User: The target is a DUF4431 domain-containing protein from Enterobacterales.

Target sequence: MKKCTCALLLLASFCASAQSINHSVLQKSLKPWHPIIFSENGGVIRLTMNEDRVSNEIYESVILMGVCTPLWFEAKKTAYLNKIKEIHVLNRNSRSGFIFESPKSSCEEVGKAKGDGGKIVIAAHTHSK

Starting nanobody, numbered sequentially: ELQLVESGGGLVQAGGSLTVSCAASGRTSDIDIMGWSRQAPGKERELVAGIKSSGFTFYADTVKGRFTISRDNAKNTLYLQMNSLKPEDTAMYYCAADSRSPDDGSELYWGQGTQVTVSG

Backbone model:
């Protein structure tokens, strides 16, 4: 996470936080799902989705297309996901959903799966919230 | 180095079909991922589809069920079959592929693009 940068004059109390590489990548890749909230703290990314319930189908699509695909393409040579321990994909009130474990290494394993084996790999690195 | 040349773009009526191709040449050994992105005027580039050397394929929700990605490893050629085309599919379509070299490790390379225009 980039440090918050504050103006030298400090006349306005605003300290604009620099957008992390993770936020920059995910903001773009997650547009189709219109997430409500993004937070990143202590190596945990929390995504609050605009859904009453995060179905398995939504979760799998978010992980595959939203989280993993940028790792294989446009974010390949960046710090994207380097220190992230978990990604939480949560419903509208942030009370339930799924947790994707060790996302960088898990996504690399997904990319090596044959055929539809990627769902099995995602499930193996997932627990419920 | 690795060169990617797209072809097959053109003007097509809504509901029609079109296949775009991407020929890879140069340092084509160890290409693991190939894919298609698109960019419409005034919009950000978005990923459309990808295929890993394992055969694993993935698609954006906006094209799933209508587009099919495939690759011919013997010819180092990537294809995108686009069916049931909509005006929203109008964009410059870019091919991407990784390439590994002994000196530089893995790099992502892009072609110059091929224009697809869907008239409604």
């Amino acid at each position: 996470m980039k440090k918050c940068t504050c103006a030298l004059l400090l006349l306005a109390s605003f300290c604009a936080s620099a957008q992390s590489i993770n936020h920059s990548v995910l903001q773009k890749s997650l547009k189709p799902w219109h997430p409500i909230i993004f937070s990143e703290n202590g190596g945990v990314i929390r995504l609050t989705m605009n859904e009453d319930r995060v179905s398995n189908e939504i979760y799998e699509s978010v992980i595959l297309m939203g989280v993993c695909t940028p790792l294989w393409f446009e974010a390949k040579k960046t710090a994207y996901l380097n220190k992230i321990k978990e990604i939480h994909v949560l419903n509208r009130n942030s009370r339930s959903g799924f947790i994707f474990e060790s996302p960088k290494s898990s996504c690399e394993e997904v990319g090596k799966a044959k055929g539809d084996g990627g769902k099995i790999v995602i499930a193996a690195h997932t627990h419920s919230k | 180095e690795l060169q990617l040349v797209e072809s097959g773009g053109g003007l097509v009526q809504a509901g029609g079909s079109l296949t775009v191709s991407c020929a890879a040449s140069g340092r084509t050994s160890d290409i693991d991922i190939m894919g298609w992105s698109r960019q419409a005027p005034g919009k950000e580039r978005e990923l459309v589809a990808g295929i890993k050397s394992s055969g694993f394929t993935f698609y954006a929700d906006t094209v799933k069920g209508r587009f099919t990605i495939s690759r011919d490893n013997a010819k180092n050629t990537l294809y995108l079959q686009m069916n049931s085309l909509k005006p929203e599919d109008t964009a410059m379509y870019y091919c991407a592929a990784d390439s590994r070299s002994p000196d530089d490790g893995s790099e992502l390379y892009w072609g110059q693009g091929t224009q697809v225009t869907v008239s409604g």

Expert: Every structure, gain and loss described here is a computational estimate, not a measurement.

User: What does the nanobody swap p.Phe56Leu do in CDR2?

Expert: Predicted binding is improved, making this the baseline. Leu56 keeps the target's Trp72 and Val110, trades Leu64 for Gly111 and Ala113, and forms a backbone hydrogen bond with Ala113. Binder Gly55 also bonds to the backbone of target Gly115. The smaller side chain may let CDR2 settle closer.

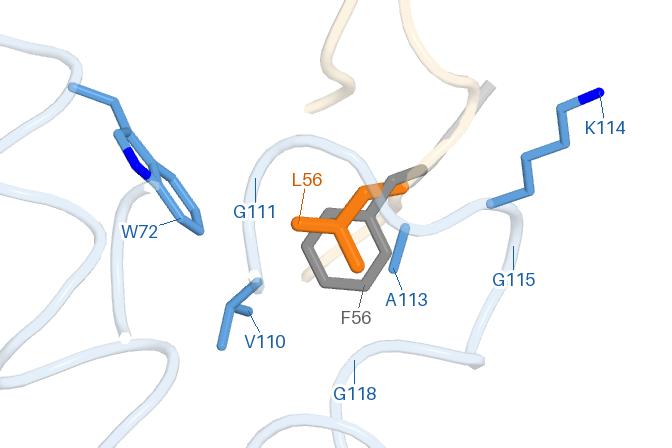
The p.Phe56Leu swap, old side chain gray and new orange, with target residues including Trp72, Val110 and Ala113 in blue. Each close-up shows one of several predicted models, with close polar atoms joined by dashes; the discussion ignores those that don't recur across predictions.

User: What about p.Leu56His + p.Asp104Glu, in CDR2 and CDR3?

Expert: The pair is predicted to be severely damaging. No reliable binding arrangement emerges. Polar histidine may suit target Trp72 and Val110 poorly, while binder Asp104 only grazes target Lys77, but neither swap is isolated.

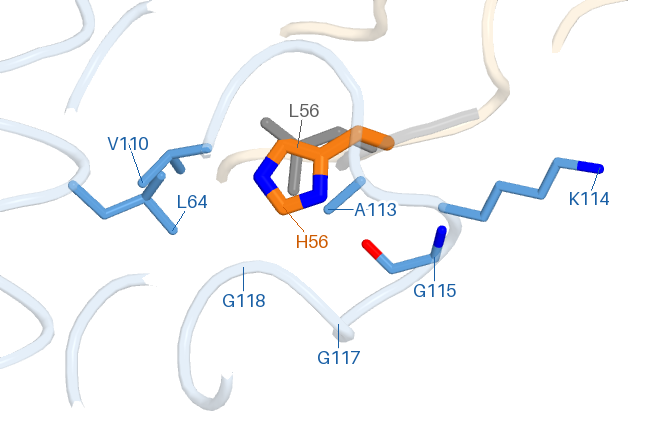
The p.Leu56His swap overlaid on the earlier pose, near target Leu64, Val110 and Ala113.

User: And p.Ile33Val + p.Ser53Arg, in CDR1 and CDR2?

Expert: The modelled interface improves, and both swaps are kept. Val33 rests against target Trp72 and Phe73 just as isoleucine does, and position 53 has no consistent partner either way. Binder Asp98 gains packing against target Lys76, while binder Thr57 loses a backbone bond to target Gly115. These contacts do not clearly explain the gain.

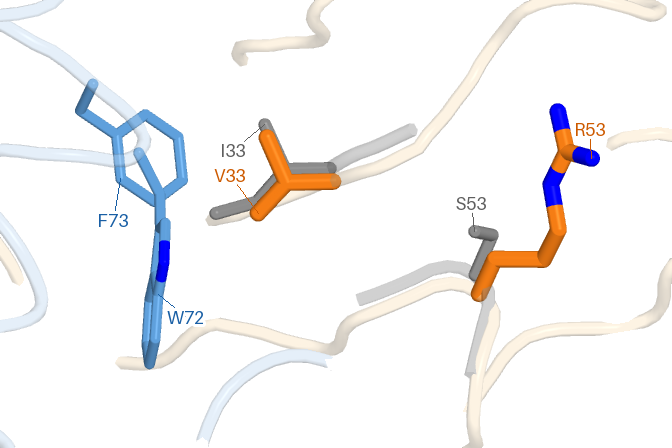
The p.Ile33Val + p.Ser53Arg swaps with target Trp72 and Phe73.

User: How does p.Asp98Tyr fare in CDR3?

Expert: It is computed to be highly unfavorable. Asp98 forms a salt bridge with target Lys76, which neutral tyrosine cannot replace. That loss, or the added bulk, may be why the complex cannot be modelled with confidence.

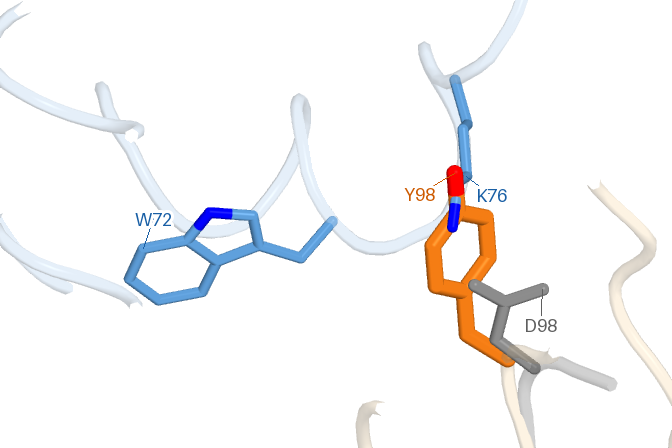
The p.Asp98Tyr swap placed on the earlier pose, beside target Trp72 and Lys76.

User: What of p.Val33Met + p.Thr57Trp + p.Leu108Tyr, one in each CDR?

Expert: Predicted binding is greatly reduced. In the baseline, binder Val33 and Leu108 both lean on target Phe73, and binder Thr57 skims target Leu64 and Gly115. Enlarging all three could crowd the interface, though the variant's placement is too uncertain to tell.

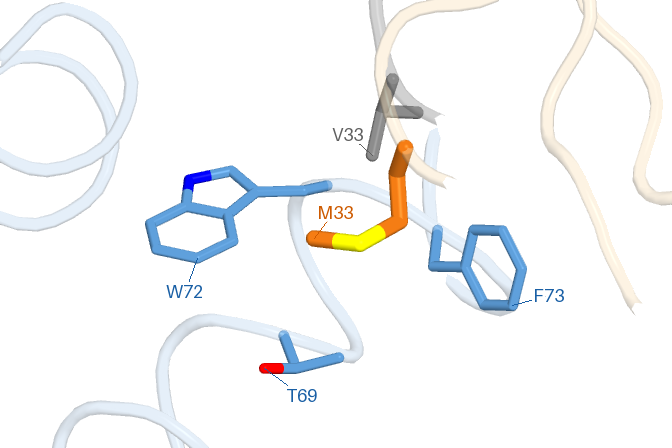
The p.Val33Met swap with target Thr69, Trp72 and Phe73.

User: What happens with p.Ser54Asn + p.Leu56Asp + p.Phe58Tyr, all in CDR2?

Expert: The modelled interface deteriorates sharply, leaving no dependable pose. Baseline Ser54 bonds to the target backbone at Gly111 and Ala113, while binder Leu56 and Phe58 cover a largely hydrophobic patch including target Leu64, Met65, Trp72 and Val110. Burying aspartate's charge there is plausibly costly, but the other swaps may contribute.

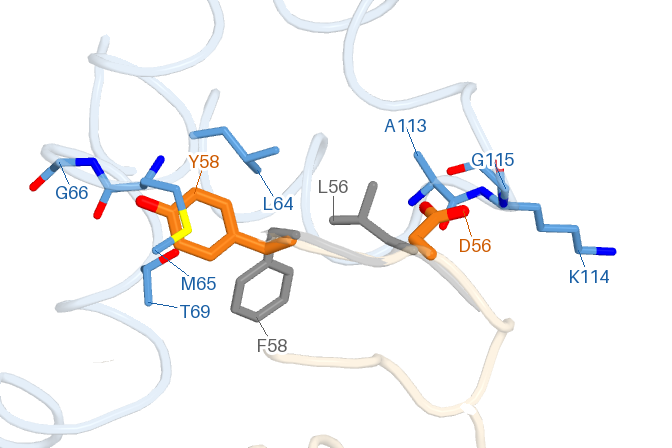
The p.Leu56Asp + p.Phe58Tyr swaps overlaid on the earlier pose, near target Leu64, Met65 and Thr69.

User: And p.Leu56Tyr + p.Asp104Gly + p.Gly105Thr?

Expert: This step is computed to be strongly unfavorable. Tyr56 retains target Trp72 and Val110 and adds Leu64 and Gly118. In CDR3, Gly104 loses a faint contact with target Lys77, which Thr105 still brushes. The contacts offer little explanation for so large a drop.

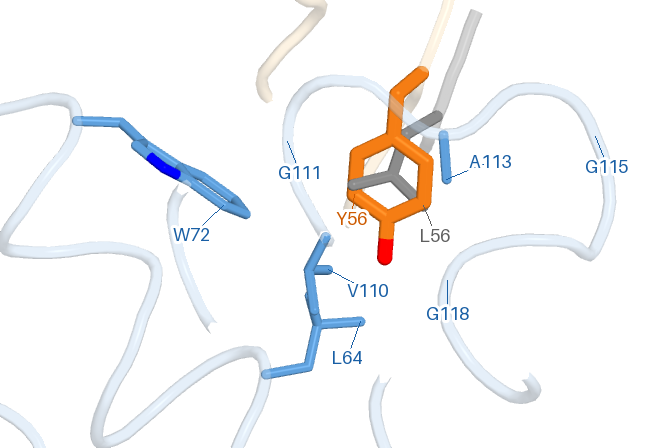
The p.Leu56Tyr swap among target Leu64, Trp72, Val110 and Gly118.

User: What about p.Leu56Tyr + p.Asp98Tyr?

Expert: Predicted binding is reduced by a wide margin, with no trustworthy complex. As with p.Asp98Tyr alone, removing the charged partner of target Lys76 is a possible cause.

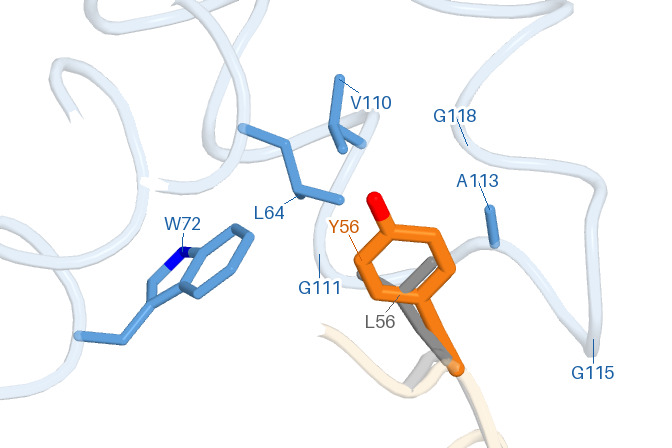
The p.Leu56Tyr swap set on the earlier pose, near target Leu64, Trp72 and Val110.

User: How about p.Met34Glu + p.Lys52Tyr + p.Ser106Glu, across the three CDRs?

Expert: The combination is predicted to be very damaging. The nanobody shifts, and Tyr52 hydrogen-bonds to target Thr69 and the Leu64 backbone, but binder Ser54 loses its bond to target Gly111. Glu34, like methionine, hardly reaches target Phe73, and Glu106 only brushes target Lys76, where serine makes firmer contact. The new charges find no salt bridges, which might outweigh the tyrosine's contacts.

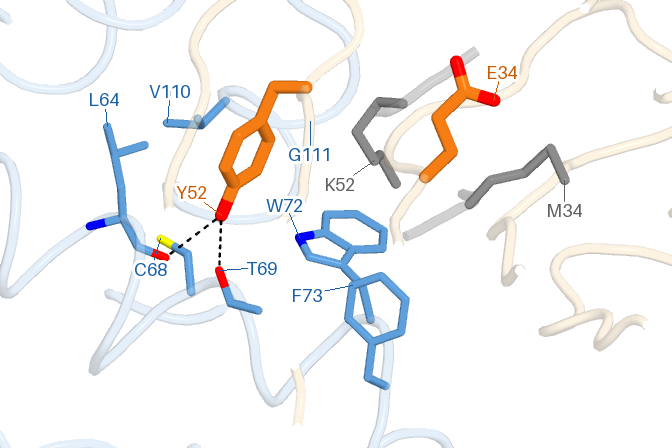
The p.Met34Glu + p.Lys52Tyr swaps with target Leu64, Thr69, Trp72 and Phe73.

User: What does p.Leu56Tyr do alone?

Expert: It is computed to be unfavorable. The ring additionally reaches target Leu64, Ala113 and Gly118, yet binder Val33 loses target Trp72. Since leucine also outperforms phenylalanine, this site seems to prefer a compact aliphatic side chain.

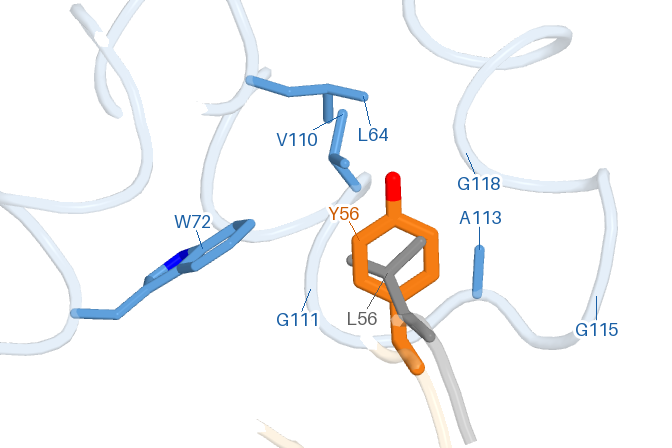
The p.Leu56Tyr swap beside target Leu64, Trp72, Ala113 and Gly118.

User: And p.Lys52Leu + p.Asp98Tyr?

Expert: Together they are predicted to be advantageous, and both enter the baseline. The pose shifts: Leu52 keeps target Trp72 and exchanges Gly111 for Val110. Tyr98 gives up the salt bridge to target Lys76, lies against Trp72 and Phe73, and hydrogen-bonds to Glu108. Binder Asp32 now meets target Gly111 and Lys112, and framework Glu44 pairs with target Lys28.

Because p.Asp98Tyr alone fares badly, its value appears to depend on position 52. Leucine may permit a pose that accommodates the ring, although its effect alone is unknown.

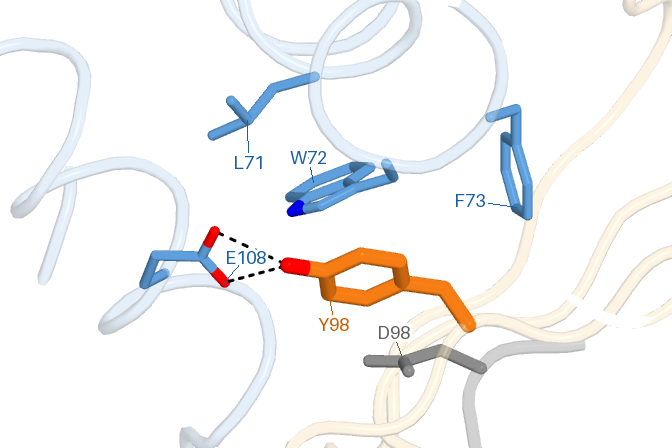
The p.Asp98Tyr swap, with the old binder overlaid on the new pose, near target Trp72, Phe73 and Glu108.

User: What follows from p.Tyr98Thr?

Expert: The modelled interface deteriorates markedly. Thr98 still touches target Trp72 and Phe73 but loses both packing and hydrogen bonding with Glu108. Threonine also has a hydroxyl, so tyrosine's reach and ring probably matter.

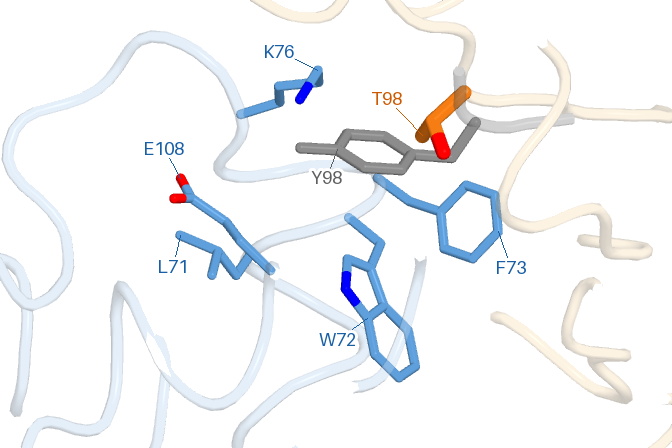
The p.Tyr98Thr swap with target Trp72, Phe73 and Glu108.

User: What about p.Ser101Leu + p.Asp104Gly + p.Gly105Ser in CDR3?

Expert: Predicted binding is improved, so all three carry forward. None of the new residues contacts the target consistently, but binder Glu107 gains a salt bridge with target Lys76. A reshaped loop could explain this, with no single swap earning the credit.

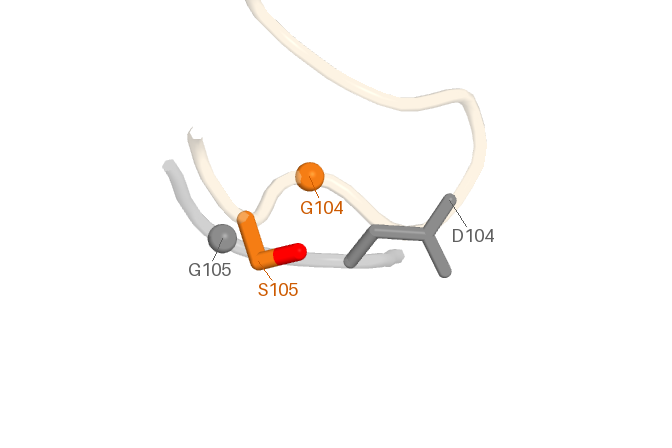
The p.Asp104Gly + p.Gly105Ser swaps, with the old binder overlaid on the new pose and no target residue near enough to draw.

User: And p.Tyr59Ser + p.Tyr98Leu?

Expert: This step is predicted to be damaging. Position 59 in CDR2 only grazes target Met65 either way. Leu98 touches target Trp72 and Lys76 but loses Glu108, and binder Glu107 loses its salt bridge. Those missing polar contacts are a likely cause.

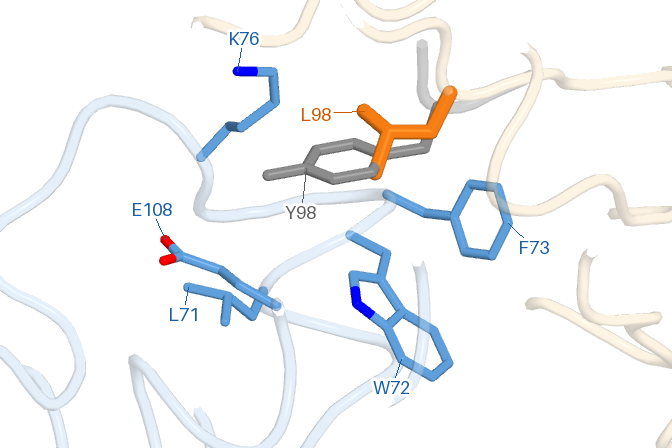
The p.Tyr98Leu swap beside target Trp72, Lys76 and Glu108.

User: How does p.Leu52Lys + p.Tyr98Thr fare?

Expert: It is computed to be very unfavorable, and no convincing pose remains. A charge returns where leucine meets target Trp72 and Val110, and the tyrosine that reaches target Glu108 is gone. Since p.Tyr98Thr is already costly alone, lysine's share is unclear.

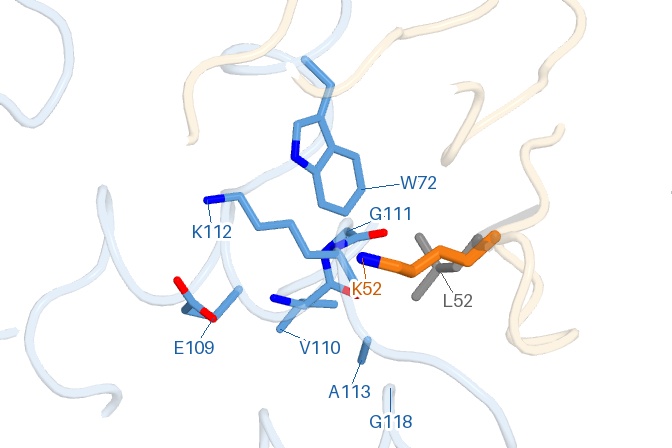
The p.Leu52Lys swap overlaid on the earlier pose, near target Trp72, Val110 and Gly111.

User: Which design is best overall?

Expert: The design carrying p.Ile33Val + p.Lys52Leu + p.Ser53Arg + p.Phe56Leu + p.Asp98Tyr + p.Ser101Leu + p.Asp104Gly + p.Gly105Ser leads. Its predicted binding is greatly improved over the start, and its interface is confidently modelled.

Final sequence: ELQLVESGGGLVQAGGSLTVSCAASGRTSDIDVMGWSRQAPGKERELVAGILRSGLTFYADTVKGRFTISRDNAKNTLYLQMNSLKPEDTAMYYCAAYSRLPDGSSELYWGQGTQVTVSG

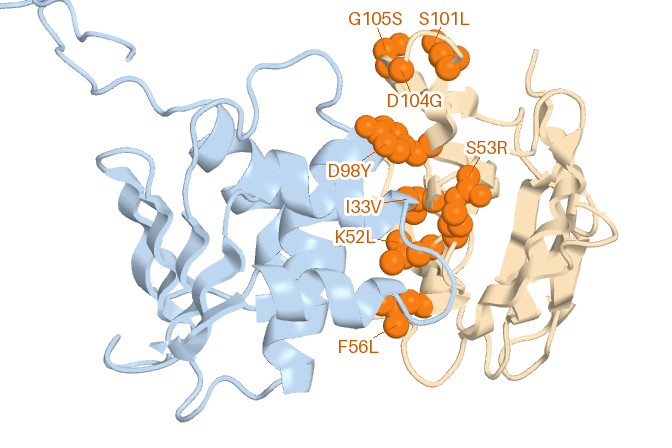
The final complex, target pale blue and binder pale orange, with side chains that differ from the start as orange spheres.

User: What does this target want from a binder?

Expert: The predictions favor hydrophobic cover over the target's helical surface around Leu64, Met65, Trp72, Phe73 and Val110, supplied by binder Val33, Leu47, Leu52, Leu56, Phe58, Ala96 and Leu108. They favor leucine at binder position 56, and leucine at 52 paired with a tyrosine at 98 that reaches target Glu108. Around this core, binder Ser54 bonds to the backbone of target Ala113, while binder Glu44 and Glu107 pair with target Lys28 and Lys76, respectively.

They disfavor aromatic rings at binder position 56, Tyr98 alongside Lys52, and shorter replacements for Tyr98 once Leu52 is present. Histidine or aspartate at 56, and extra bulk at 33, 57 and 108, also look risky, though that evidence comes only from combined swaps.